# Fitting a nanobody to YloU

How do you grip a surface that offers so little to hold? Our target was the alkaline shock family protein YloU from Pseudonocardia, or possibly one domain of it. The site combined an alanine-rich helix, whose side chains are mere methyl groups, with strands carrying oily leucines and charged arginines.

Here is the target: MPDVPDRAADVAAAVLAHPDIARLDGGPFGTVASYRPGRRRLLGVRIGAGDEPVELAVVVRLGTPLPQLAEELGAVVRGVLGPVPVEVTFSDVVSAPGPAAARPGGDRPDP

And here is the starting binder, a nanobody: QVQLQESGGGLVQAGGSLRLSCAAAGRTDGIIVMGWFRQAPGKEREFVGTMRWSNGITYYADSVKGRFIISRDNAKNTVYLQMNSLKPEDTAVYYCAAVDINDEDFGRFNYWGQGTQVTVSS

Modelled complex:
């Protein structure tokens, strides 16, 4: 019950836990996003209305072929949300966790 | 803000085991993923494994599957990495990392520990 459904956040957690995902991203036009109650816009996950596909936009680590990764991410999303269509946009490919992955006074990413 | 502190690193013979701990402190109610990464000398930091915090589902790099086990203690906001059947190629600095949904840079691992050295001798 303390887990009031935040479906976009649940999808984001599942996606970010995947080995090949470096980060979420807003897509080429910044439009892949969700609003969370009382919080910042969540980039990288858009849960549409009705039968609309769930949209993901991700930056990925070099590794798994992208068609296979798209299939894996679809399964991840459906594990959270049930049987829905999923569209995946691959915004960039990086070789490792990106530079500036540290915060001031320690390791943190800088936006 | 979340602060992460790793412990449990050290020197171990090949074939041996080691258990790393990562304690999360500060405002931890927004943590949605915790995980482990490692960096060997002269190499880029690489994924080791993660746990989705809401349900405990884990993912592992292929190089560690079947040998490393991530577990947690929710009461202490602590994640563990049990490393078994260690090989010299597992030698690295191991970093704990977290995704905090309350941070402005949500959408990536935005908190990192200082790292703990693991050295596996042959």
């Amino acid at each position: 019950m303390p887990d009031v459904p935040d479906r976009a956040a649940d999808v984001a957690a599942a996606v970010l836990a995947h080995p090949d995902i470096a980060r979420l991203d807003g897509g080429p036009f910044g439009t892949v996003a969700s609003y969370r109650p009382g919080r910042r816009r969540l980039l990288g996950v858009r849960i549409g209305a009705g039968d609309e596909p769930v949209e993901l936009a991700v930056v990925v680590r070099l590794g798994t072929p992208l068609p296979q990764l798209a299939e894996e991410l679809g399964a991840v999303v459906r594990g959270v949300l049930g049987p829905v269509p999923v569209e995946v946009t691959f915004s960039d490919v990086v070789s490792a966790p990106g530079p500036a992955a540290a915060r001031p006074g320690g390791d943190r990413p800088d936006p | 803000q979340v602060q992460l502190q790793e412990s449990g690193g050290g020197l171990v013979q090949a074939g041996g085991s080691l258990r790393l701990s990562c304690a999360a402190a500060g405002r931890t109610d927004g943590i949605i993923v915790m995980g482990w990464f490692r960096q060997a000398p002269g190499k880029e930091r690489e994924f080791v494994g993660t746990m989705r915090w809401s349900n405990g589902i884990t993912y592992y790099a292929d190089s560690v599957k079947g040998r490393f086990i991530i577990s947690r203690d929710n009461a202490k906001n602590t994640v563990y990495l049990q490393m078994n059947s260690l090989k010299p190629e597992d030698t690295a600095v191991y970093y704990c990392a977290a995704v905090d949904i309350n941070d402005e840079d949500f959408g990536r691992f935005n908190y990192w520990g200082q790292g703990t050295q693991v050295t596996v001798s042959s």

Numbering runs sequentially along each chain, without an antibody scheme. All structures and binding changes were computed, and none was checked by experiment. Each design was compared with the best so far, which I'll call the reference.

## 1. Arg52Ile

We began in the binder's CDR2 loop, where Arg52 lay against Ala13 and Ala14 of the target helix. So here's the deal with Arg52Ile: it was predicted to bind better, and it became the reference. The pose shifted, and isoleucine kept those contacts while adding the target's Ala17. A branched hydrocarbon probably suited these methyl groups better than a long, charged side chain.

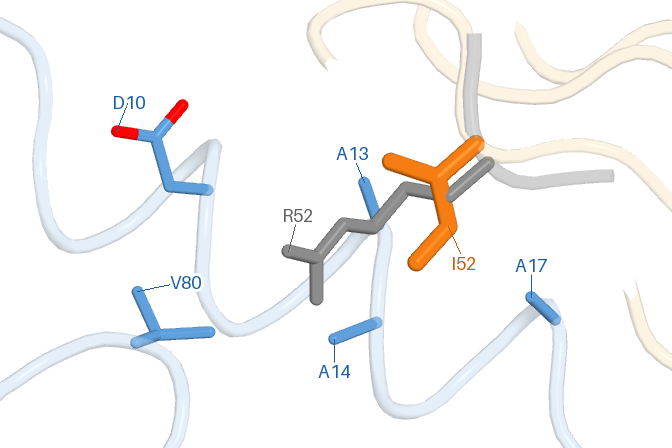
Arg52Ile beside target Ala13, Ala14 and Ala17, with the old side chain gray, the new one orange and target residues blue. In every panel, a dashed line is a polar contact in that particular model; only those that persist from model to model count as bonds in the text.

## 2. Phe106Trp

Over in CDR3, the binder's Phe106 rested on target Leu24 and Leu42. Per the model, Phe106Trp probably left recognition intact, so the reference stood. Tryptophan met the same leucines in a shifted pose, and its extra surface apparently bought nothing.

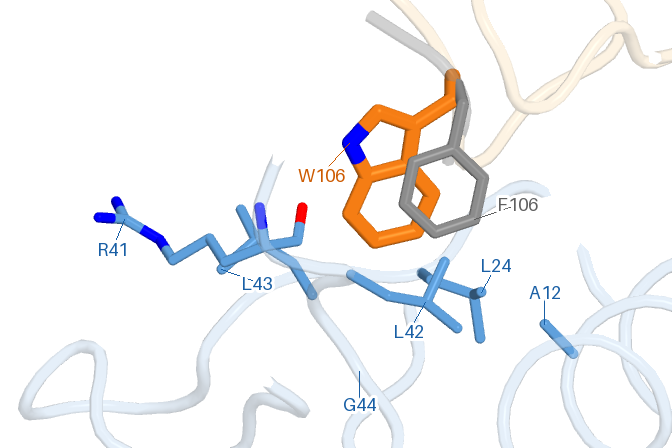
Phe106Trp with target Leu24, Leu42 and Leu43.

## 3. Asp103Glu

Asp103, also in CDR3, only grazed the target's Arg40. Our calculations indicated that Asp103Glu was neutral toward complex formation, and we kept the reference. The pose moved, and the longer acid found no lasting partner. Presumably there had been little to lose.

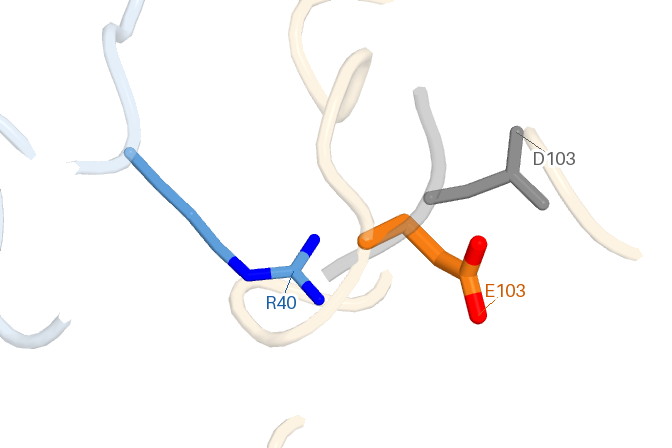
Asp103Glu near target Arg40.

## 4. Gly107Arg

Gly107 of CDR3 formed a backbone-to-backbone hydrogen bond with target Leu24. Once Gly107Arg was introduced, the nanobody became a weaker binder in the prediction, and the mutation was dropped. The bond survived, and arginine leaned on target Leu24 and Leu43, but the pose changed. Perhaps the loop needed glycine's compactness or conformational freedom.

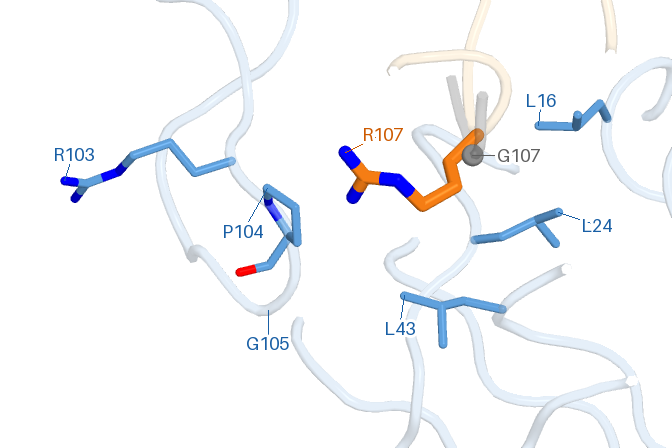
Gly107Arg with target Leu16, Leu24 and Leu43.

## 5. Phe106Tyr

Now back to the binder's Phe106, on target Leu24 and Leu42. For Phe106Tyr, predicted affinity stayed level, leaving the reference in place. In an altered pose, tyrosine contacted target Arg40, Leu42 and Leu43 and hydrogen-bonded to the backbone of Arg41 and Leu43. Burying a hydroxyl means stripping away water, which may have offset the new bonds.

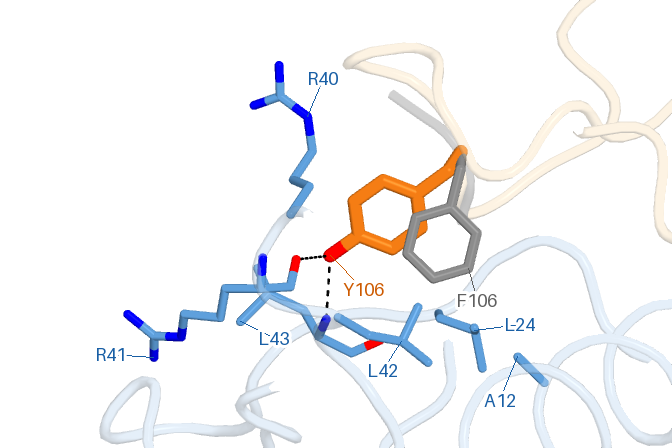
Phe106Tyr among target Arg40, Arg41, Leu42 and Leu43.

## 6. Val33Ser

In CDR1, Val33 sat against Ala13 and Ala17 of the target helix. For Val33Ser, the modelled interface bound far worse, and we kept valine. No reliable pose emerged, so I can't give you new contacts. A small polar side chain likely left this nonpolar patch poorly covered.

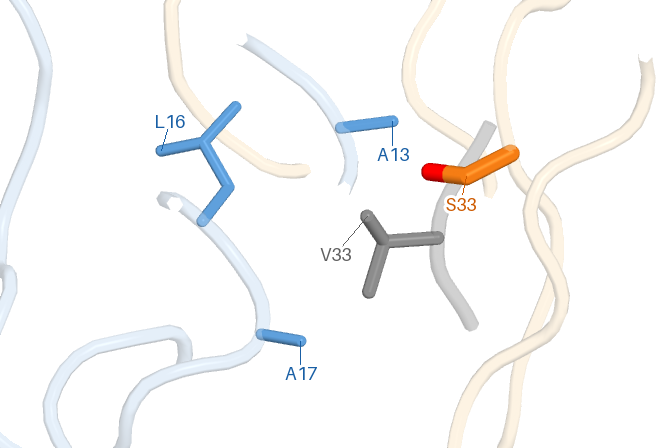
Val33Ser with target Ala13, Leu16 and Ala17.

## 7. Asp29Asn

Asp29 of CDR1 just brushed the target's Met1. Here the story was simple: Asp29Asn was predicted to bind about the same, and the reference held. Asparagine made no persistent contact, suggesting that charge mattered little at this edge.

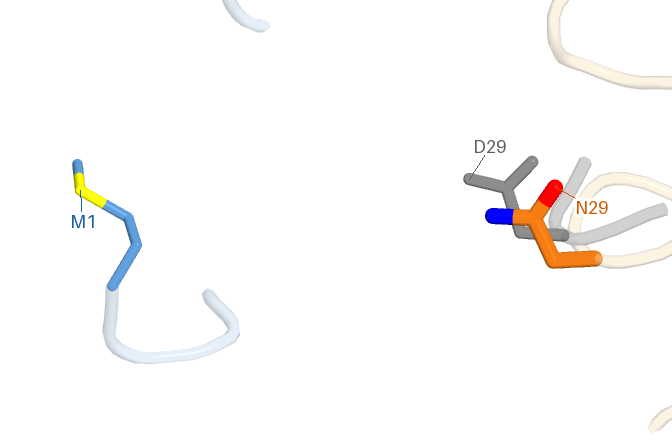
Asp29Asn near target Met1.

## 8. Asn102Pro

Asn102 in CDR3 made only glancing contact with target Arg40. According to the model, Asn102Pro probably impaired recognition, so it was set aside. Proline had no steady partner, and the pose shifted. The binder's Asp103 gained contact with target Arg40, but its Ile101 left target Ala9 and its Phe106 left target Leu42. Proline's ring restricts the backbone, which may have pulled these neighbors out of place.

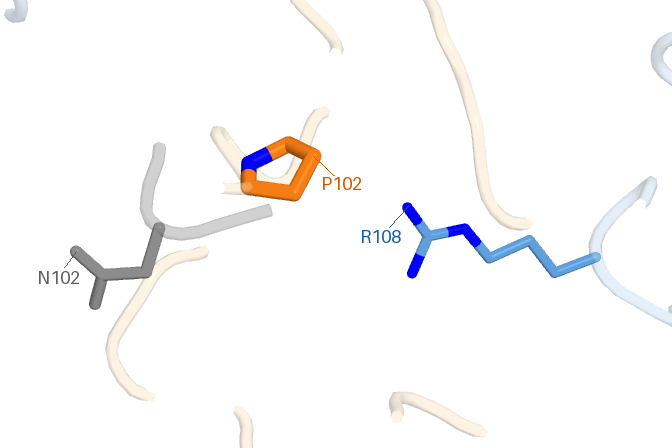
Asn102Pro with the target's Arg108.

## 9. Asp103Asn

We returned to the binder's Asp103, at the fringe of target Arg40. The calculations found Asp103Asn neutral toward complex formation, and the reference remained. Like glutamate, asparagine held no stable contact, so neither length nor charge seemed important here.

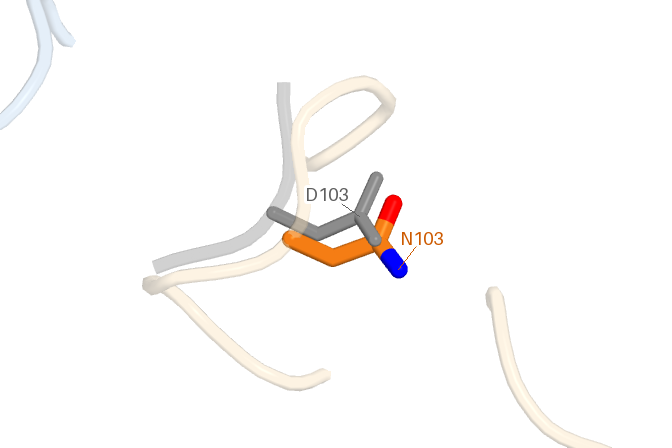
Asp103Asn, with no target residue close enough to be drawn.

## 10. Phe106Ser

The binder's Phe106 still covered target Leu24 and Leu42. With Phe106Ser in place, the nanobody became a tighter binder in the model, and this was our new reference. Serine only skimmed target Leu16 and Leu42, but the binder's Ile101 backbone and Asn102 both gained hydrogen bonds to target Arg36. Since the aromatics had all performed alike, removing the ring may have let the surrounding loop settle better.

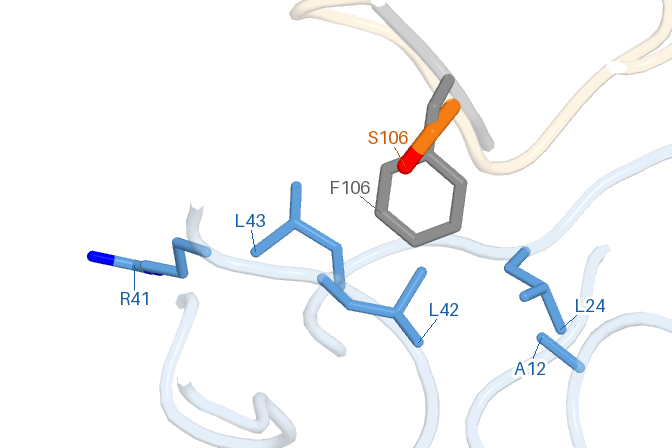
Phe106Ser with target Leu24, Arg41, Leu42 and Leu43.

## 11. Thr50Ile

Thr50 in CDR2 both touched target Ala17 and hydrogen-bonded to its backbone. For Thr50Ile, computed affinity fell, so threonine stayed. Isoleucine kept the contact but could not make the bond. As the pose moved, the binder's Glu104 and Asp105 engaged target Arg41, while its Ile32, Val33 and Tyr59 lost contact with target Ala13, Ala17 and Pro19, respectively. The hydroxyl probably helped position the binder on the helix.

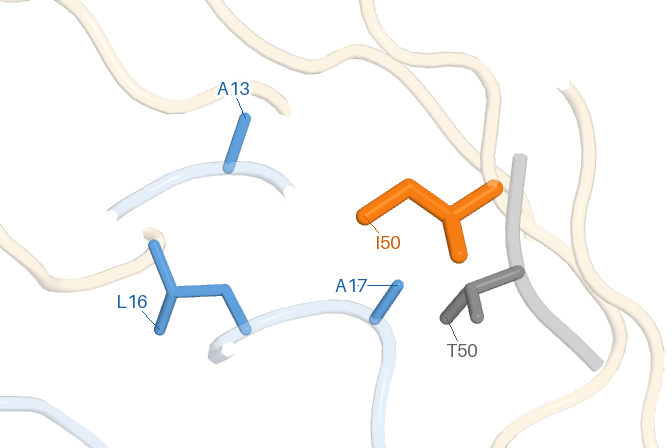
Thr50Ile beside target Ala13, Leu16 and Ala17.

## 12. Ile101Arg

Ile101 of CDR3 contacted target Ala9, Arg36 and Leu42, and its backbone bonded to Arg36. For Ile101Arg, the interface was predicted to bind no differently, and the reference was retained. Arginine kept target Ala9 and formed a salt bridge with Asp6, but gave up Arg36 and Leu42. Among other adjustments, the binder's Asn102 switched from target Arg36 to Arg40. Gains and losses seem to have balanced.

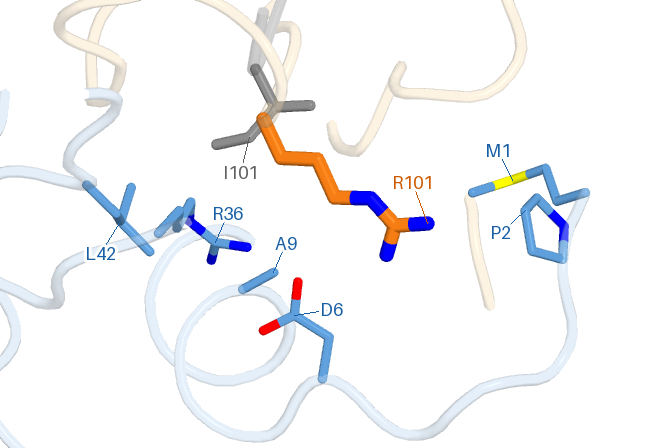
Ile101Arg with target Asp6, Ala9, Arg36 and Leu42.

## 13. Gly107Trp

Consider again the binder's Gly107, backbone-bonded to target Leu24. So what about Gly107Trp? It was predicted to bind worse and went no further. Like arginine, tryptophan preserved the bond, touched target Leu24 and Leu43, and shifted the pose. The binder's Ile101 also lost its hydrogen bond to target Arg36. With such different side chains faring alike, bulk or lost flexibility was the likely cost.

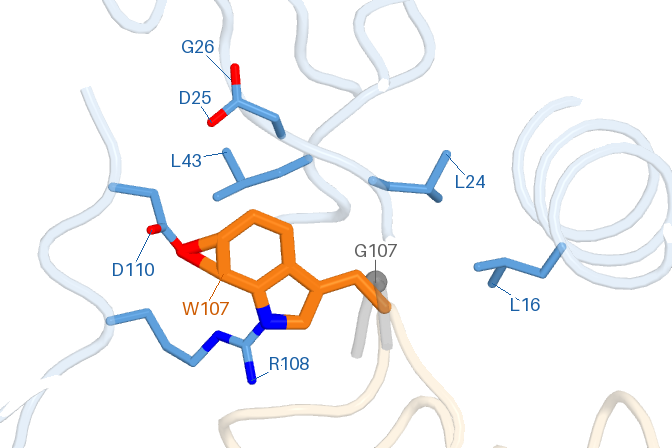
Gly107Trp with target Leu16, Leu24 and Leu43.

## 14. Tyr59Phe

Tyr59 in CDR2 lay over target Ala17 and Pro19, at the end of the helix. The model suggested that Tyr59Phe probably preserved recognition, and the reference did not change. Phenylalanine made the same contacts, so the hydroxyl appeared dispensable.

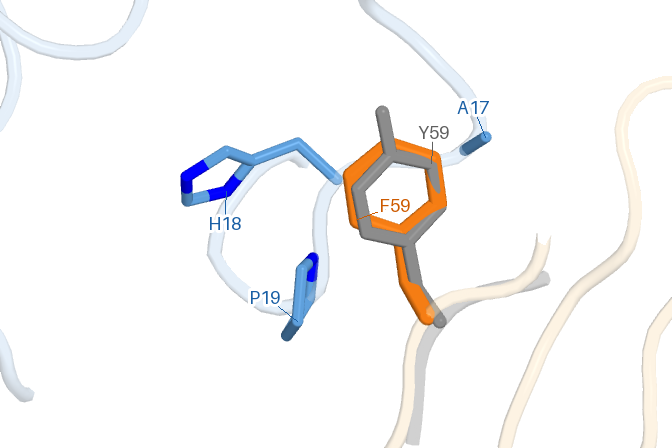
Tyr59Phe beside target Ala17, His18 and Pro19.

## 15. Arg108Lys

The binder's Arg108, in CDR3, pressed against target Arg23, putting like charges close together. By our calculations, Arg108Lys neither favored nor disfavored the complex, so we kept arginine. In a shifted pose, lysine still touched target Arg23 without the close approach of charges, and the binder's Asn102 bonded to target Arg40. Lysine is positive too, which may have limited any relief.

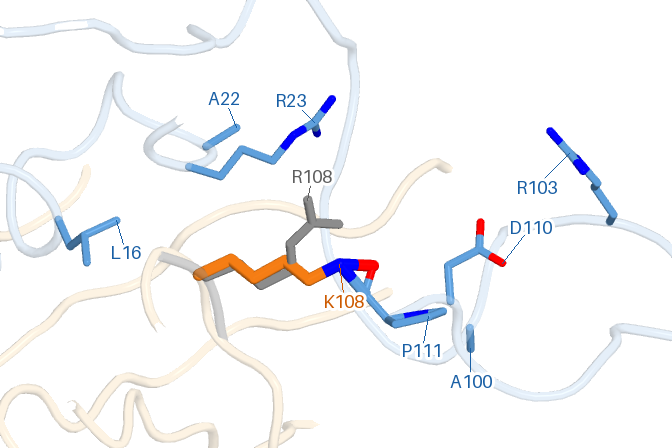
Arg108Lys with target Ala22 and Arg23.

## 16. Val33Pro

Back in CDR1, Val33 was resting on target Ala13 and Ala17. Once Val33Pro went in, the nanobody became a far weaker predicted binder, and the mutation was discarded. As with serine, there was no trustworthy pose. Proline is nonpolar, so valine's shape or backbone geometry probably mattered as well.

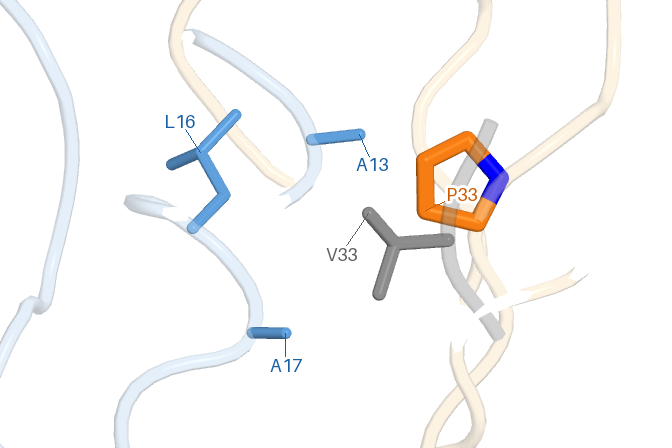
Val33Pro laid onto the reference's pose, with target Ala13, Leu16 and Ala17.

## 17. Phe109Trp

Phe109 of CDR3 lightly touched target Leu16 and Gly98. For Phe109Trp, predicted affinity rose, making it the reference. Tryptophan itself only grazed target Leu16 and Ala22. Elsewhere, the binder's Val33 traded target Ala13 for Leu16, its Glu104 and Asp105 engaged target Arg41, and the hydrogen bonds to target Arg36 disappeared. The benefit may have been indirect, but the contacts don't clearly explain it.

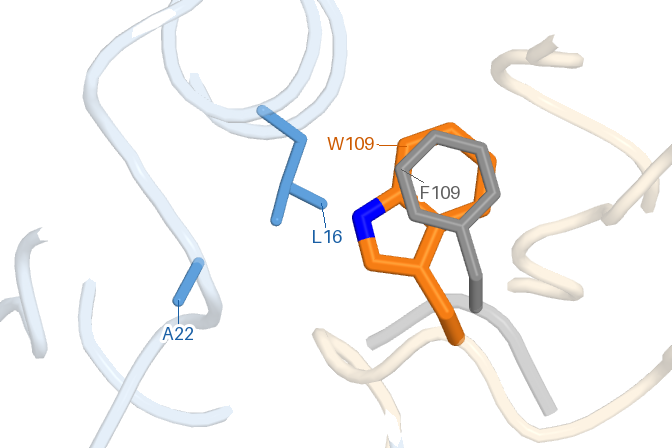
Phe109Trp beside target Leu16 and Ala22.

## 18. Glu104Trp

Glu104 in CDR3 now shared a backbone-to-backbone hydrogen bond with target Arg41. For Glu104Trp, the computed interface bound far worse, and glutamate stayed. Tryptophan settled against target Ala12, Leu16, Leu24 and Leu42 in a changed pose, and the backbone bond was gone. The binder's Asp105 lost its salt bridge to target Arg41, and its Val33 left target Leu16. The ring apparently reached that oily patch at the expense of the loop's arrangement.

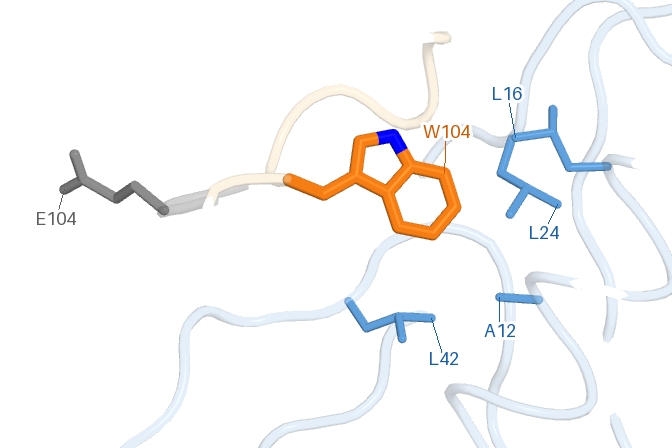
Glu104Trp with target Ala12, Leu16, Leu24 and Leu42, the old binder laid onto the new pose.

## What the predictions favored

The best design overall was design 17, carrying Arg52Ile/Phe106Ser/Phe109Trp. It was predicted to bind far better than the start, with a confidently modelled interface.

Its sequence was: QVQLQESGGGLVQAGGSLRLSCAAAGRTDGIIVMGWFRQAPGKEREFVGTMIWSNGITYYADSVKGRFIISRDNAKNTVYLQMNSLKPEDTAVYYCAAVDINDEDSGRWNYWGQGTQVTVSS

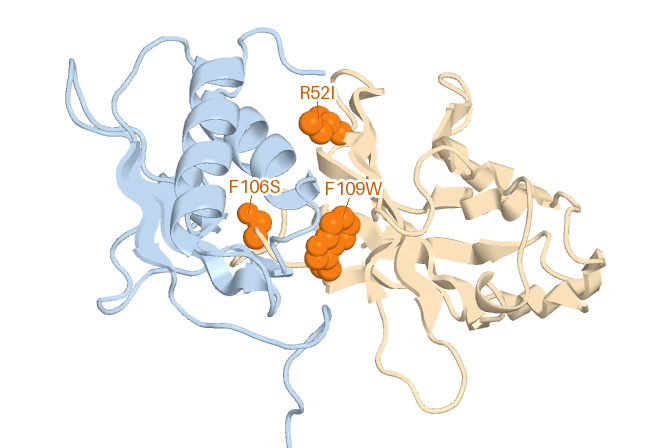
The whole final complex, with the target pale blue, the binder pale orange and side chains that differ from the start as orange spheres.

So what did this target want? Along its helix, the predictions favored nonpolar cover from the binder's Val33 and Ile52, with Thr50 supplying a hydroxyl to the backbone of target Ala17. Either ring tested at binder position 59 suited target Pro19.

Along the strands, they favored a CDR3 able to pair backbone with backbone. In the final model, binder Glu104 bonded to target Arg41, Ser106 to Arg41 and Leu43, and Gly107 to Leu24, while binder Asp105 added a salt bridge to Arg41. That loop did best with a small residue at 106, glycine at 107 and tryptophan at 109. Binder positions 29, 101, 103 and 108 tolerated the mutations tried.

The predictions argued against serine or proline at binder position 33, isoleucine at 50, proline at 102, tryptophan at 104 and bulk at 107. Above all, they favored preserving the fit of CDR3 over reaching for the target's leucines with larger side chains.